The target is a bacteriophage transcriptional regulator.

Target sequence: MPENFKEFPVKVWRTNSKMTQQDVADKLGVTKQSNIRWEKDDAELKGLQLYALAKLFNTEVDFIKAKKFNINIT

Starting binder: SNEYIVGNGVYEGLVWIAVKDENTDTVTIYARKRKNGKSAAVEVTIPASEFKDYDAVKAHLDKLKKIADALLAQ

Backbone model:
């Protein structure tokens, strides 16, 4: 298992993509409060949420920093 | 943190991000490629002055792709 992968929080990916929290919420069909919750350092994101964010940000889930609850990643 | 994403994308099967470290004035390109359940993670760190244009980025991604392909062929 590689130890040298690099992750950034959802907030960093959102700002890199030049989107507001409302923009992300609109694209994913969720509330702004959901996006705010995902941007916390201790956020637990489900696989579906992570996949959707990775697709939105044109990246992969491995580059998004999150507690990947319900995903077998240690 | 003094690290920022300065580029990201997909290049010939590599999903990559470029991260600038303002303290060292360098850019690290992290890339990952997957094939048949296997994964290869590769990276390179260059002076930020070399991360200027599309041709320079492509040249580095070509080198990373060769390494990733070799790792996946093992």
């Amino acid at each position: 298992m590689p130890e040298n992968f690099k992750e950034f929080p959802v907030k960093v990916w959102r700002t890199n993509s030049k989107m507001t929290q409302q923009d992300v919420a609109d694209k994913l069909g969720v509330t702004k409060q959901s996006n705010i919750r995902w941007e916390k350092d201790d956020a637990e994101l489900k696989g579906l949420q992570l996949y959707a964010l990775a697709k939105l940000f044109n990246t992969e889930v491995d580059f998004i920093k999150a507690k990947k609850f319900n995903i077998n990643i240690t | 943190s003094n690290e920022y994403i300065v580029g990201n994308g997909v290049y010939e099967g590599l999903v990559w991000i470029a991260v600038k470290d303002e303290n060292t004035d360098t850019v690290t390109i992290y890339a990952r490629k997957r094939k048949n359940g296997k994964s290869a993670a590769v990276e390179v760190t260059i002076p930020a002055s070399e991360f200027k244009d599309y041709d320079a980025v492509k040249a580095h991604l070509d080198k990373l792709k060769k390494i990733a392909d070799a790792l996946l062929a093992q």

Every structure and outcome here is a computer prediction, with nothing measured in the lab.

## Variant 1

The first mutations are I5H, N8L and V19W, and predicted binding worsens. In the starting binder, I5 lies against the target's F8, V12, W13 and N16, and V19 also touches that F8. Binder N8 hydrogen-bonds to target N16 and the backbone of F57 and N58.

The variant has no reliable bound structure. Leucine cannot make those side-chain hydrogen bonds, and the two new rings may fit poorly, but the effects can't be separated. The starting binder remains the incumbent, the best design so far.

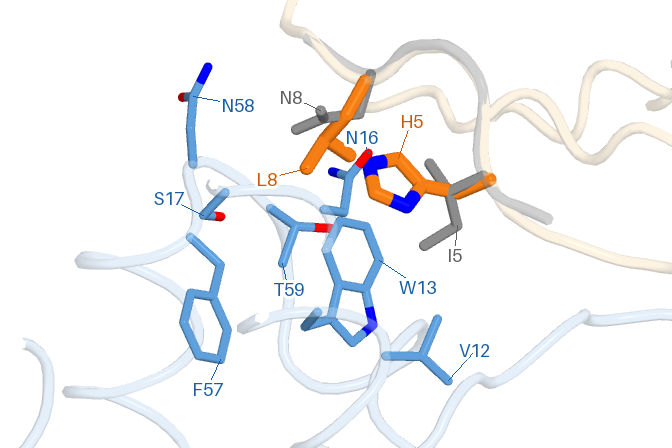
N8L and I5H overlaid on the earlier pose near target W13, N16, F57 and N58, with old side chains gray, new ones orange and target residues blue. These views use one predicted model apiece and draw its polar contacts as dashes; the discussion ignores those that don't recur across predictions.

## Variant 2

The sequence containing I5V, V10L and Y30W is predicted to bind more loosely. In the incumbent, binder V10 only grazes target N58, while Y30 rests on target K6. The new contacts are uncertain. Valine at position 5 may leave a gap beside target F8 and W13, though either of the larger replacements could also contribute.

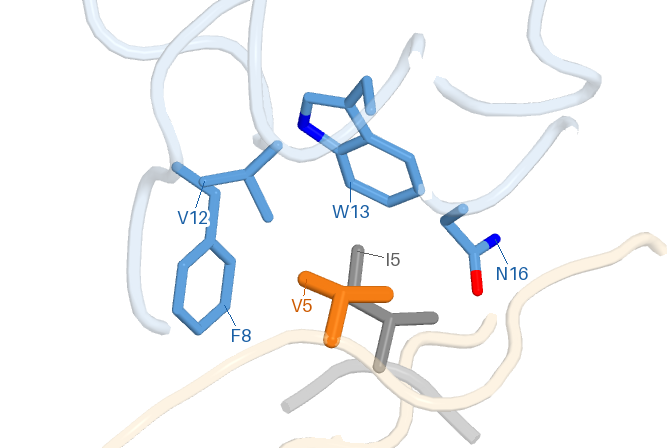
I5V beside target F8, V12, W13 and N16.

## Variant 3

After E3L, N8Y and V15A, the binder is expected to hold the target more loosely than the incumbent does. Leucine removes the charge behind binder E3's salt bridge to target K6. Tyrosine puts a bulky ring where a small amide makes hydrogen bonds, and alanine shortens a side chain touching target T59, E60 and F63. With no dependable model of the complex, the cause stays open.

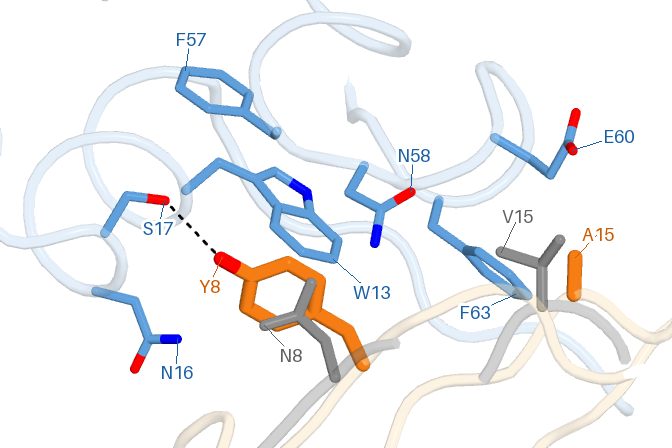
N8Y and V15A with target W13, N16, F57, N58, E60 and F63.

## Variant 4

Adding I17W alone should make binding weaker, according to the prediction. Binder I17, on strand 2, sits among target K6, F8, W13 and F63. Such aromatic surroundings might seem to welcome another ring, yet the variant finds no convincing placement. The likely reading is that tryptophan is too large for the space.

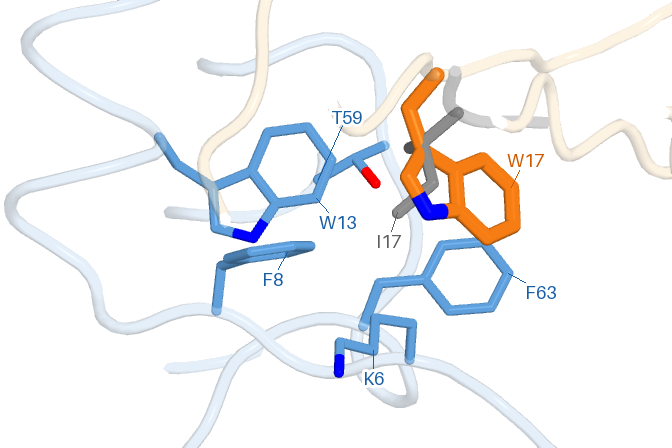
I17W among target K6, F8, W13 and F63.

## Variant 5

For I5T, the computed verdict is detrimental. Threonine keeps isoleucine's branching near the backbone but is shorter and carries a hydroxyl. Its contacts can't be assigned, though it plausibly covers target F8, V12 and W13 less well and brings a polar group to a greasy surface. The starting binder is still the incumbent.

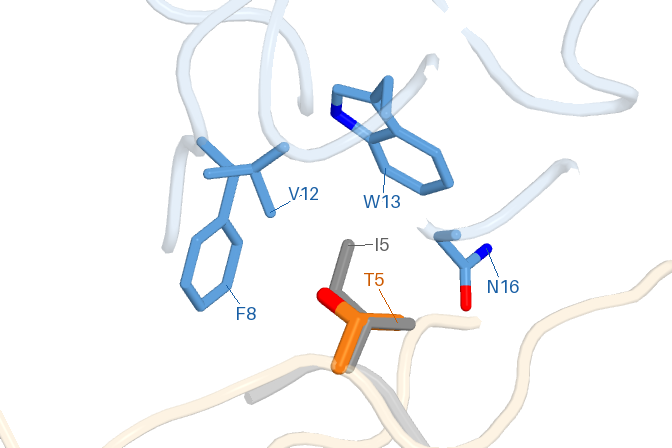
I5T overlaid on the earlier pose beside target F8, V12, W13 and N16.

## Variant 6

Set against the incumbent, the variant with V15A, I17L and E43R is far superior in predicted binding. On strand 4, binder E43 barely reaches target N4. R43 lies against target E3 and N4, hydrogen-bonding to N4 and the backbone of E3. A long, positive donor probably suits this acidic spot better than glutamate does.

Binder L17 keeps isoleucine's four partners, while A15 retains only target E60. Elsewhere, binder Y30 gains target N4 and F5, binder R32 gains target F63, and binder R34 loses its salt bridge to target E60. R43 is the most visible explanation, but it isn't tested alone. All three mutations carry forward.

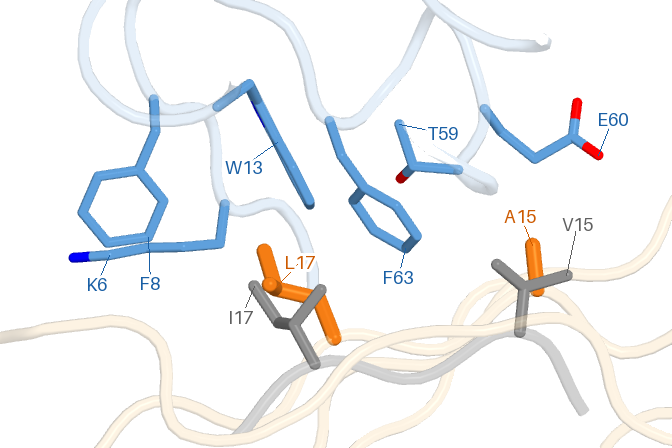
I17L and V15A with target K6, F8, W13, E60 and F63.

## Variant 7

With E3K, N8E and A15V, predicted binding worsens sharply, and no clear binding arrangement emerges. E3K turns the salt bridge with target K6 into a meeting of like charges. N8E removes an amide that can donate hydrogen bonds to the target backbone. Either could hurt, and the effect of restoring valine at position 15 is hidden among them.

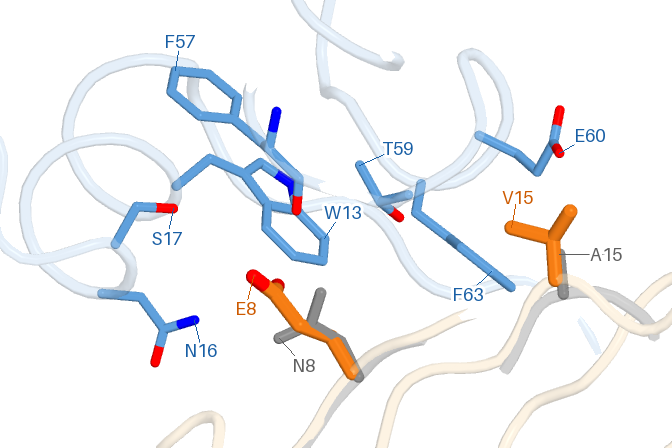
N8E and A15V overlaid on the earlier pose near target W13, N16, F57, E60 and F63.

## Variant 8

The sequence containing N8Q is predicted to bind more tightly. On strand 1, binder Q8 still touches target W13 and hydrogen-bonds to the backbone of F57, but asparagine's bonds to target N16 and N58 are gone. The contacts therefore don't explain the gain, although the extra methylene may let the amide sit with less strain. This variant becomes the incumbent.

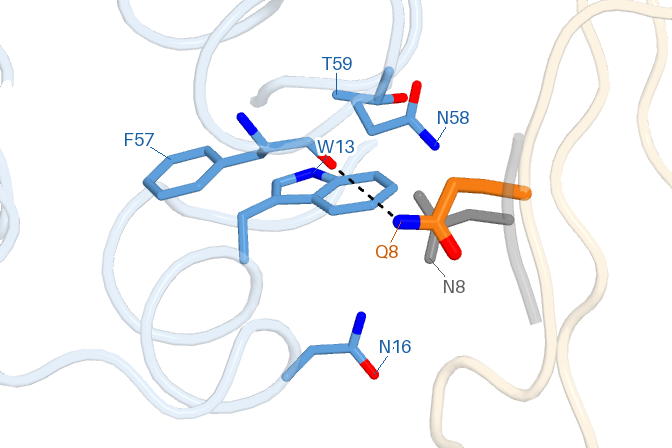
N8Q beside target W13, N16, F57 and N58.

## Variant 9

After I5V, L17M and R43K, the modelled grip is much looser than the incumbent's. Binder V5 and M17 touch the same target residues as their predecessors. K43 still lies against target E3 and N4 and bonds to the E3 backbone, but loses the hydrogen bond to N4.

Arginine's broad guanidinium group may bridge partners that lysine cannot reach together. The two hydrophobic swaps may also fit less snugly, since having the same neighbours doesn't guarantee equally good packing.

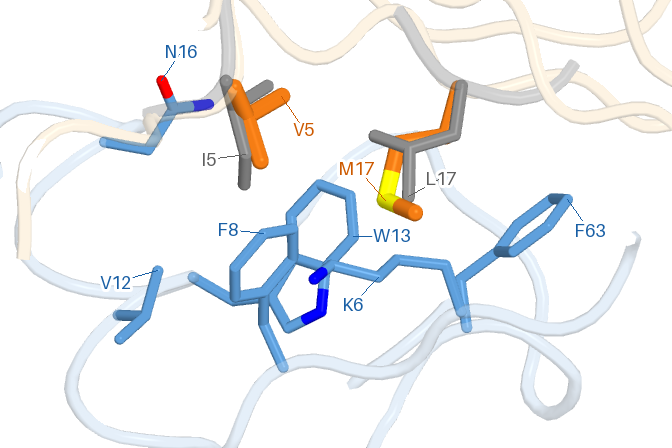
L17M and I5V with target K6, F8, W13, N16 and F63.

## Variant 10

Adding V10I, Y54K and L71E is expected to make binding tighter. Binder I10 only brushes target E60, as valine does, and positions 54 and 71 on helix 2 make no lasting target contact before or after. The interface offers no clear explanation. Charged residues might suit the binder's own helix, but that is a guess. All three mutations join the incumbent.

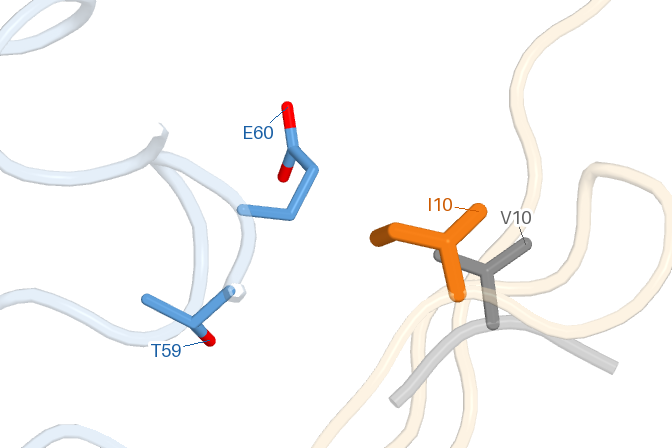
V10I near target T59 and E60.

## Variant 11

For R32H, A41G and R43I, the computed verdict is strongly detrimental. Binder H32 touches target F5, E60 and F63 but lacks arginine's salt bridge to D62. G41 loses alanine's contact with target F5 and its backbone hydrogen bond to N4. I43 merely touches target N4, with no hydrogen bonds, and binder V19 loses target K6. Several polar links disappear together, which probably accounts for the drop.

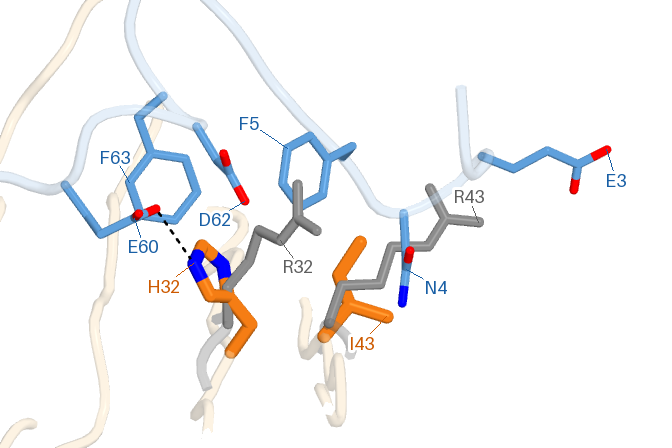
R32H and R43I with target E3, N4, F5, D62 and F63.

## Variant 12

Compared with the incumbent, the variant carrying I5V, A15K and A31G is far inferior in predicted binding. Lysine at binder position 15 looks like a partner for target E60, but there is no trustworthy structure to show such a pair. It may be too long for the site. Valine also trims the side chain facing target F8 and W13, and glycine may loosen strand 3, where A31 hardly touches the target.

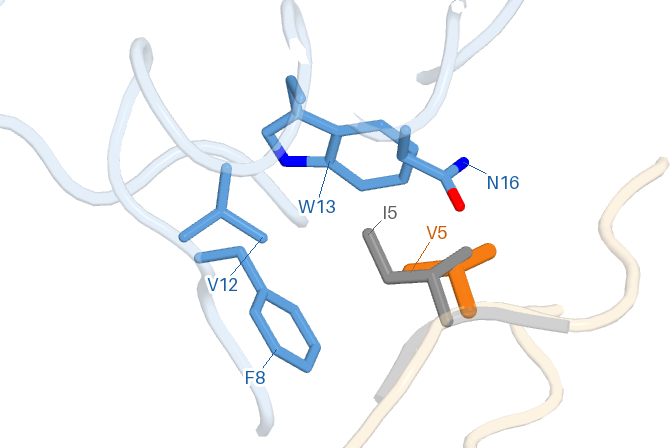
I5V with target F8, V12, W13 and N16.

## Variant 13

The mutations here are E3A, I10Y and Y30F, and predicted binding worsens greatly. Binder A3 loses the salt bridge to target K6. F30 keeps tyrosine's contacts with target N4, F5 and K6. Y10 gains packing and a hydrogen bond to the backbone of target T59, and binder R34 regains its salt bridge to target E60.

The added contacts don't rescue the variant. Losing the K6 pairing is a plausible cause, though neither of the other mutations is cleared.

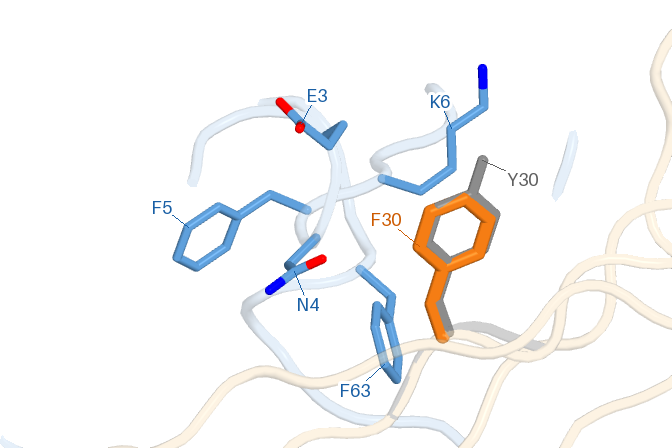
Y30F beside target N4, F5 and K6.

## Variant 14

The sequence containing G9A, Y30R and R32Y is predicted to bind far more loosely, with no settled position on the target. On strand 3, Y30R replaces a ring lying against target K6 with a like charge, while R32Y removes the charge that pairs with target D62. This suggests that ring and charge can't trade places. G9A, close to target N58, could also restrict the binder's backbone.

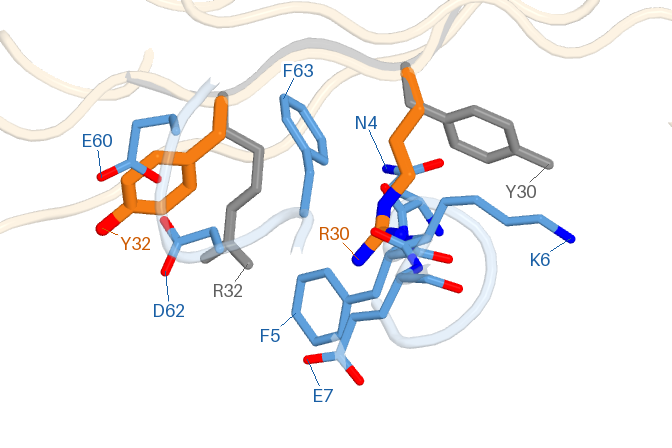
R32Y and Y30R overlaid on the earlier pose near target N4, F5, K6, D62 and F63.

## Variant 15

After Y30E, R34H and E71L, the binder is expected to hold on much more loosely than the incumbent. Binder E30 still touches target F5 and K6 and adds a hydrogen bond to the K6 backbone, but loses N4. H34 trades the salt bridge with target D62 for a hydrogen bond, and position 71 stays out of steady contact.

The losses spread: binder L17 leaves target K6, and A41 and R43 lose their hydrogen bonds to target N4 and the E3 backbone, respectively. The original strand 3 residues may help seat their neighbours.

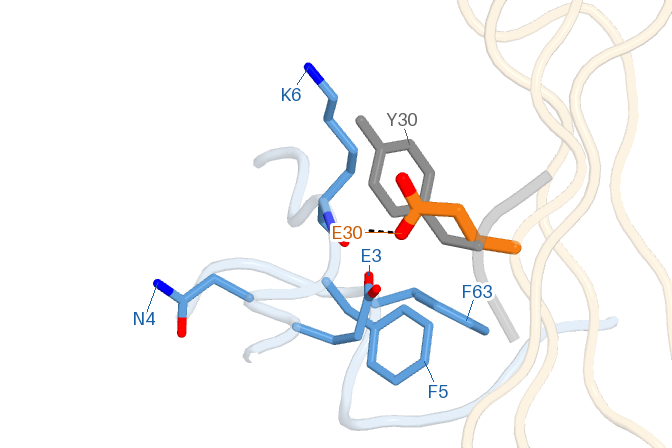
Y30E near target E3, N4, F5 and K6.

## Variant 16

Adding I5V, V19M and R43M is predicted to make binding much weaker, and the new contacts can't be read with confidence. Methionine at position 43 offers length without arginine's charge or its hydrogen bonds to target E3 and N4. Shrinking binder I5 and lengthening V19 may also disturb the fit around target F8, which both touch.

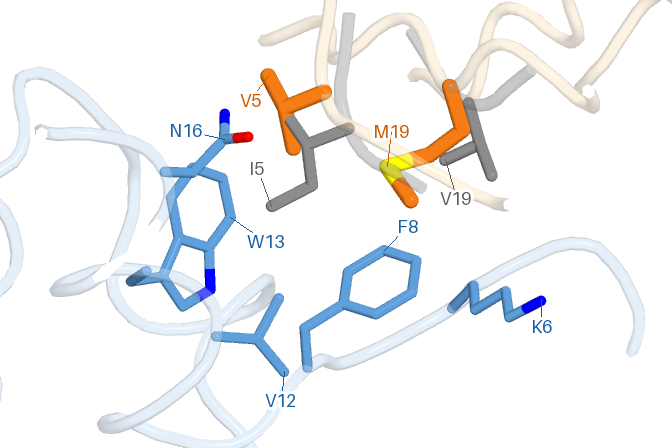
I5V and V19M with target K6, F8, W13 and N16.

## Variant 17

For L17V, R32D and R43E, the computed verdict is heavily detrimental. No reliable complex is available, but the incumbent suggests repulsion: the arginines facing target D62 and E3 both become acids. Valine at binder position 17 may also fall short of target F8, W13 and F63.

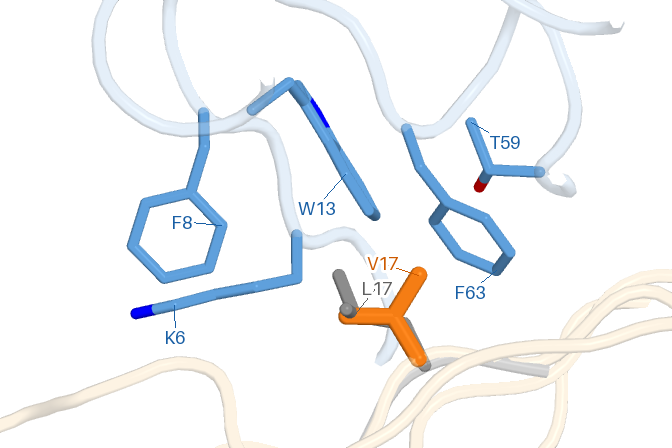
L17V overlaid on the earlier pose among target K6, F8, W13 and F63.

## Variant 18

Set against the incumbent, the variant with I5V, L17A and R43E is far inferior in predicted binding, and its placement is uncertain. Both binder side chains facing target F8 and W13 at positions 5 and 17 shrink, probably leaving empty space. Position 43 returns to glutamate, giving up arginine's hydrogen-bond donors. None of these mutations is kept.

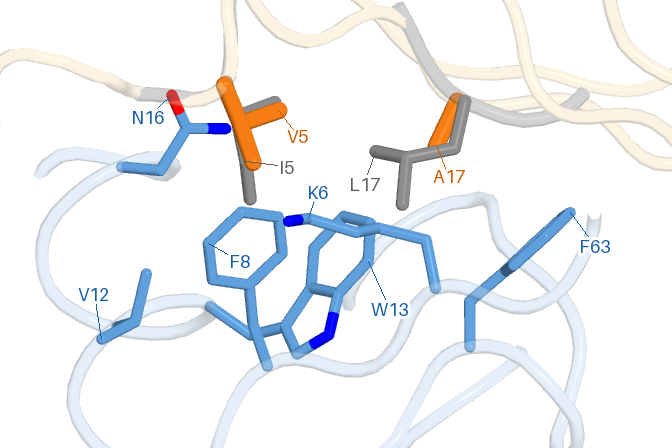
I5V and L17A with target K6, F8, V12, W13, N16 and F63.

## What the target wants

The best design is variant 10, which carries N8Q, V10I, V15A, I17L, E43R, Y54K and L71E. It has a confidently modelled interface and is predicted to bind far better than the start.

Final binder: SNEYIVGQGIYEGLAWLAVKDENTDTVTIYARKRKNGKSAAVRVTIPASEFKDKDAVKAHLDKLKKIADAELAQ

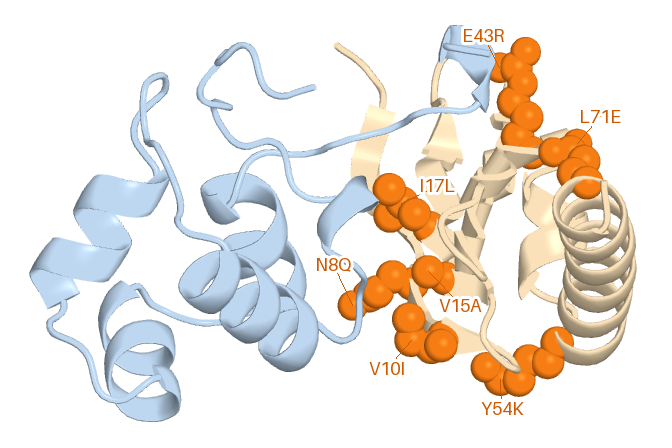
The whole final complex, with the target pale blue, the binder pale orange and side chains that differ from the start as orange spheres.

The predictions favor medium-sized aliphatic side chains over the target's F8, W13 and F63, supplied by binder I5, L17 and V19. The cleanest warnings are the single mutations: threonine at 5 and tryptophan at 17 each weaken predicted binding. Every variant with valine at 5 also loses, though always with other mutations present. Beside this patch, glutamine at binder position 8 reaches target W13 and the F57 backbone, and it is the only improvement isolated to one mutation.

Around that core, the predictions favor complementary charges: binder E3 against target K6, binder R32 and R34 against target D62, and binder R43 donating hydrogen bonds to target N4 and the E3 backbone. The best design also keeps tyrosine at 30 and a small alanine at 41, both against target N4 and F5, and alanine at 15 beside target E60. These preferences rest on combined mutations and are less certain individually, as are the benefits of binder I10, K54 and E71.

The changes to avoid, on this computed evidence, are overfilling or hollowing out the hydrophobic core, making it polar, placing like charges face to face, and replacing the interface arginines with side chains that cannot reproduce their salt bridges and hydrogen bonds.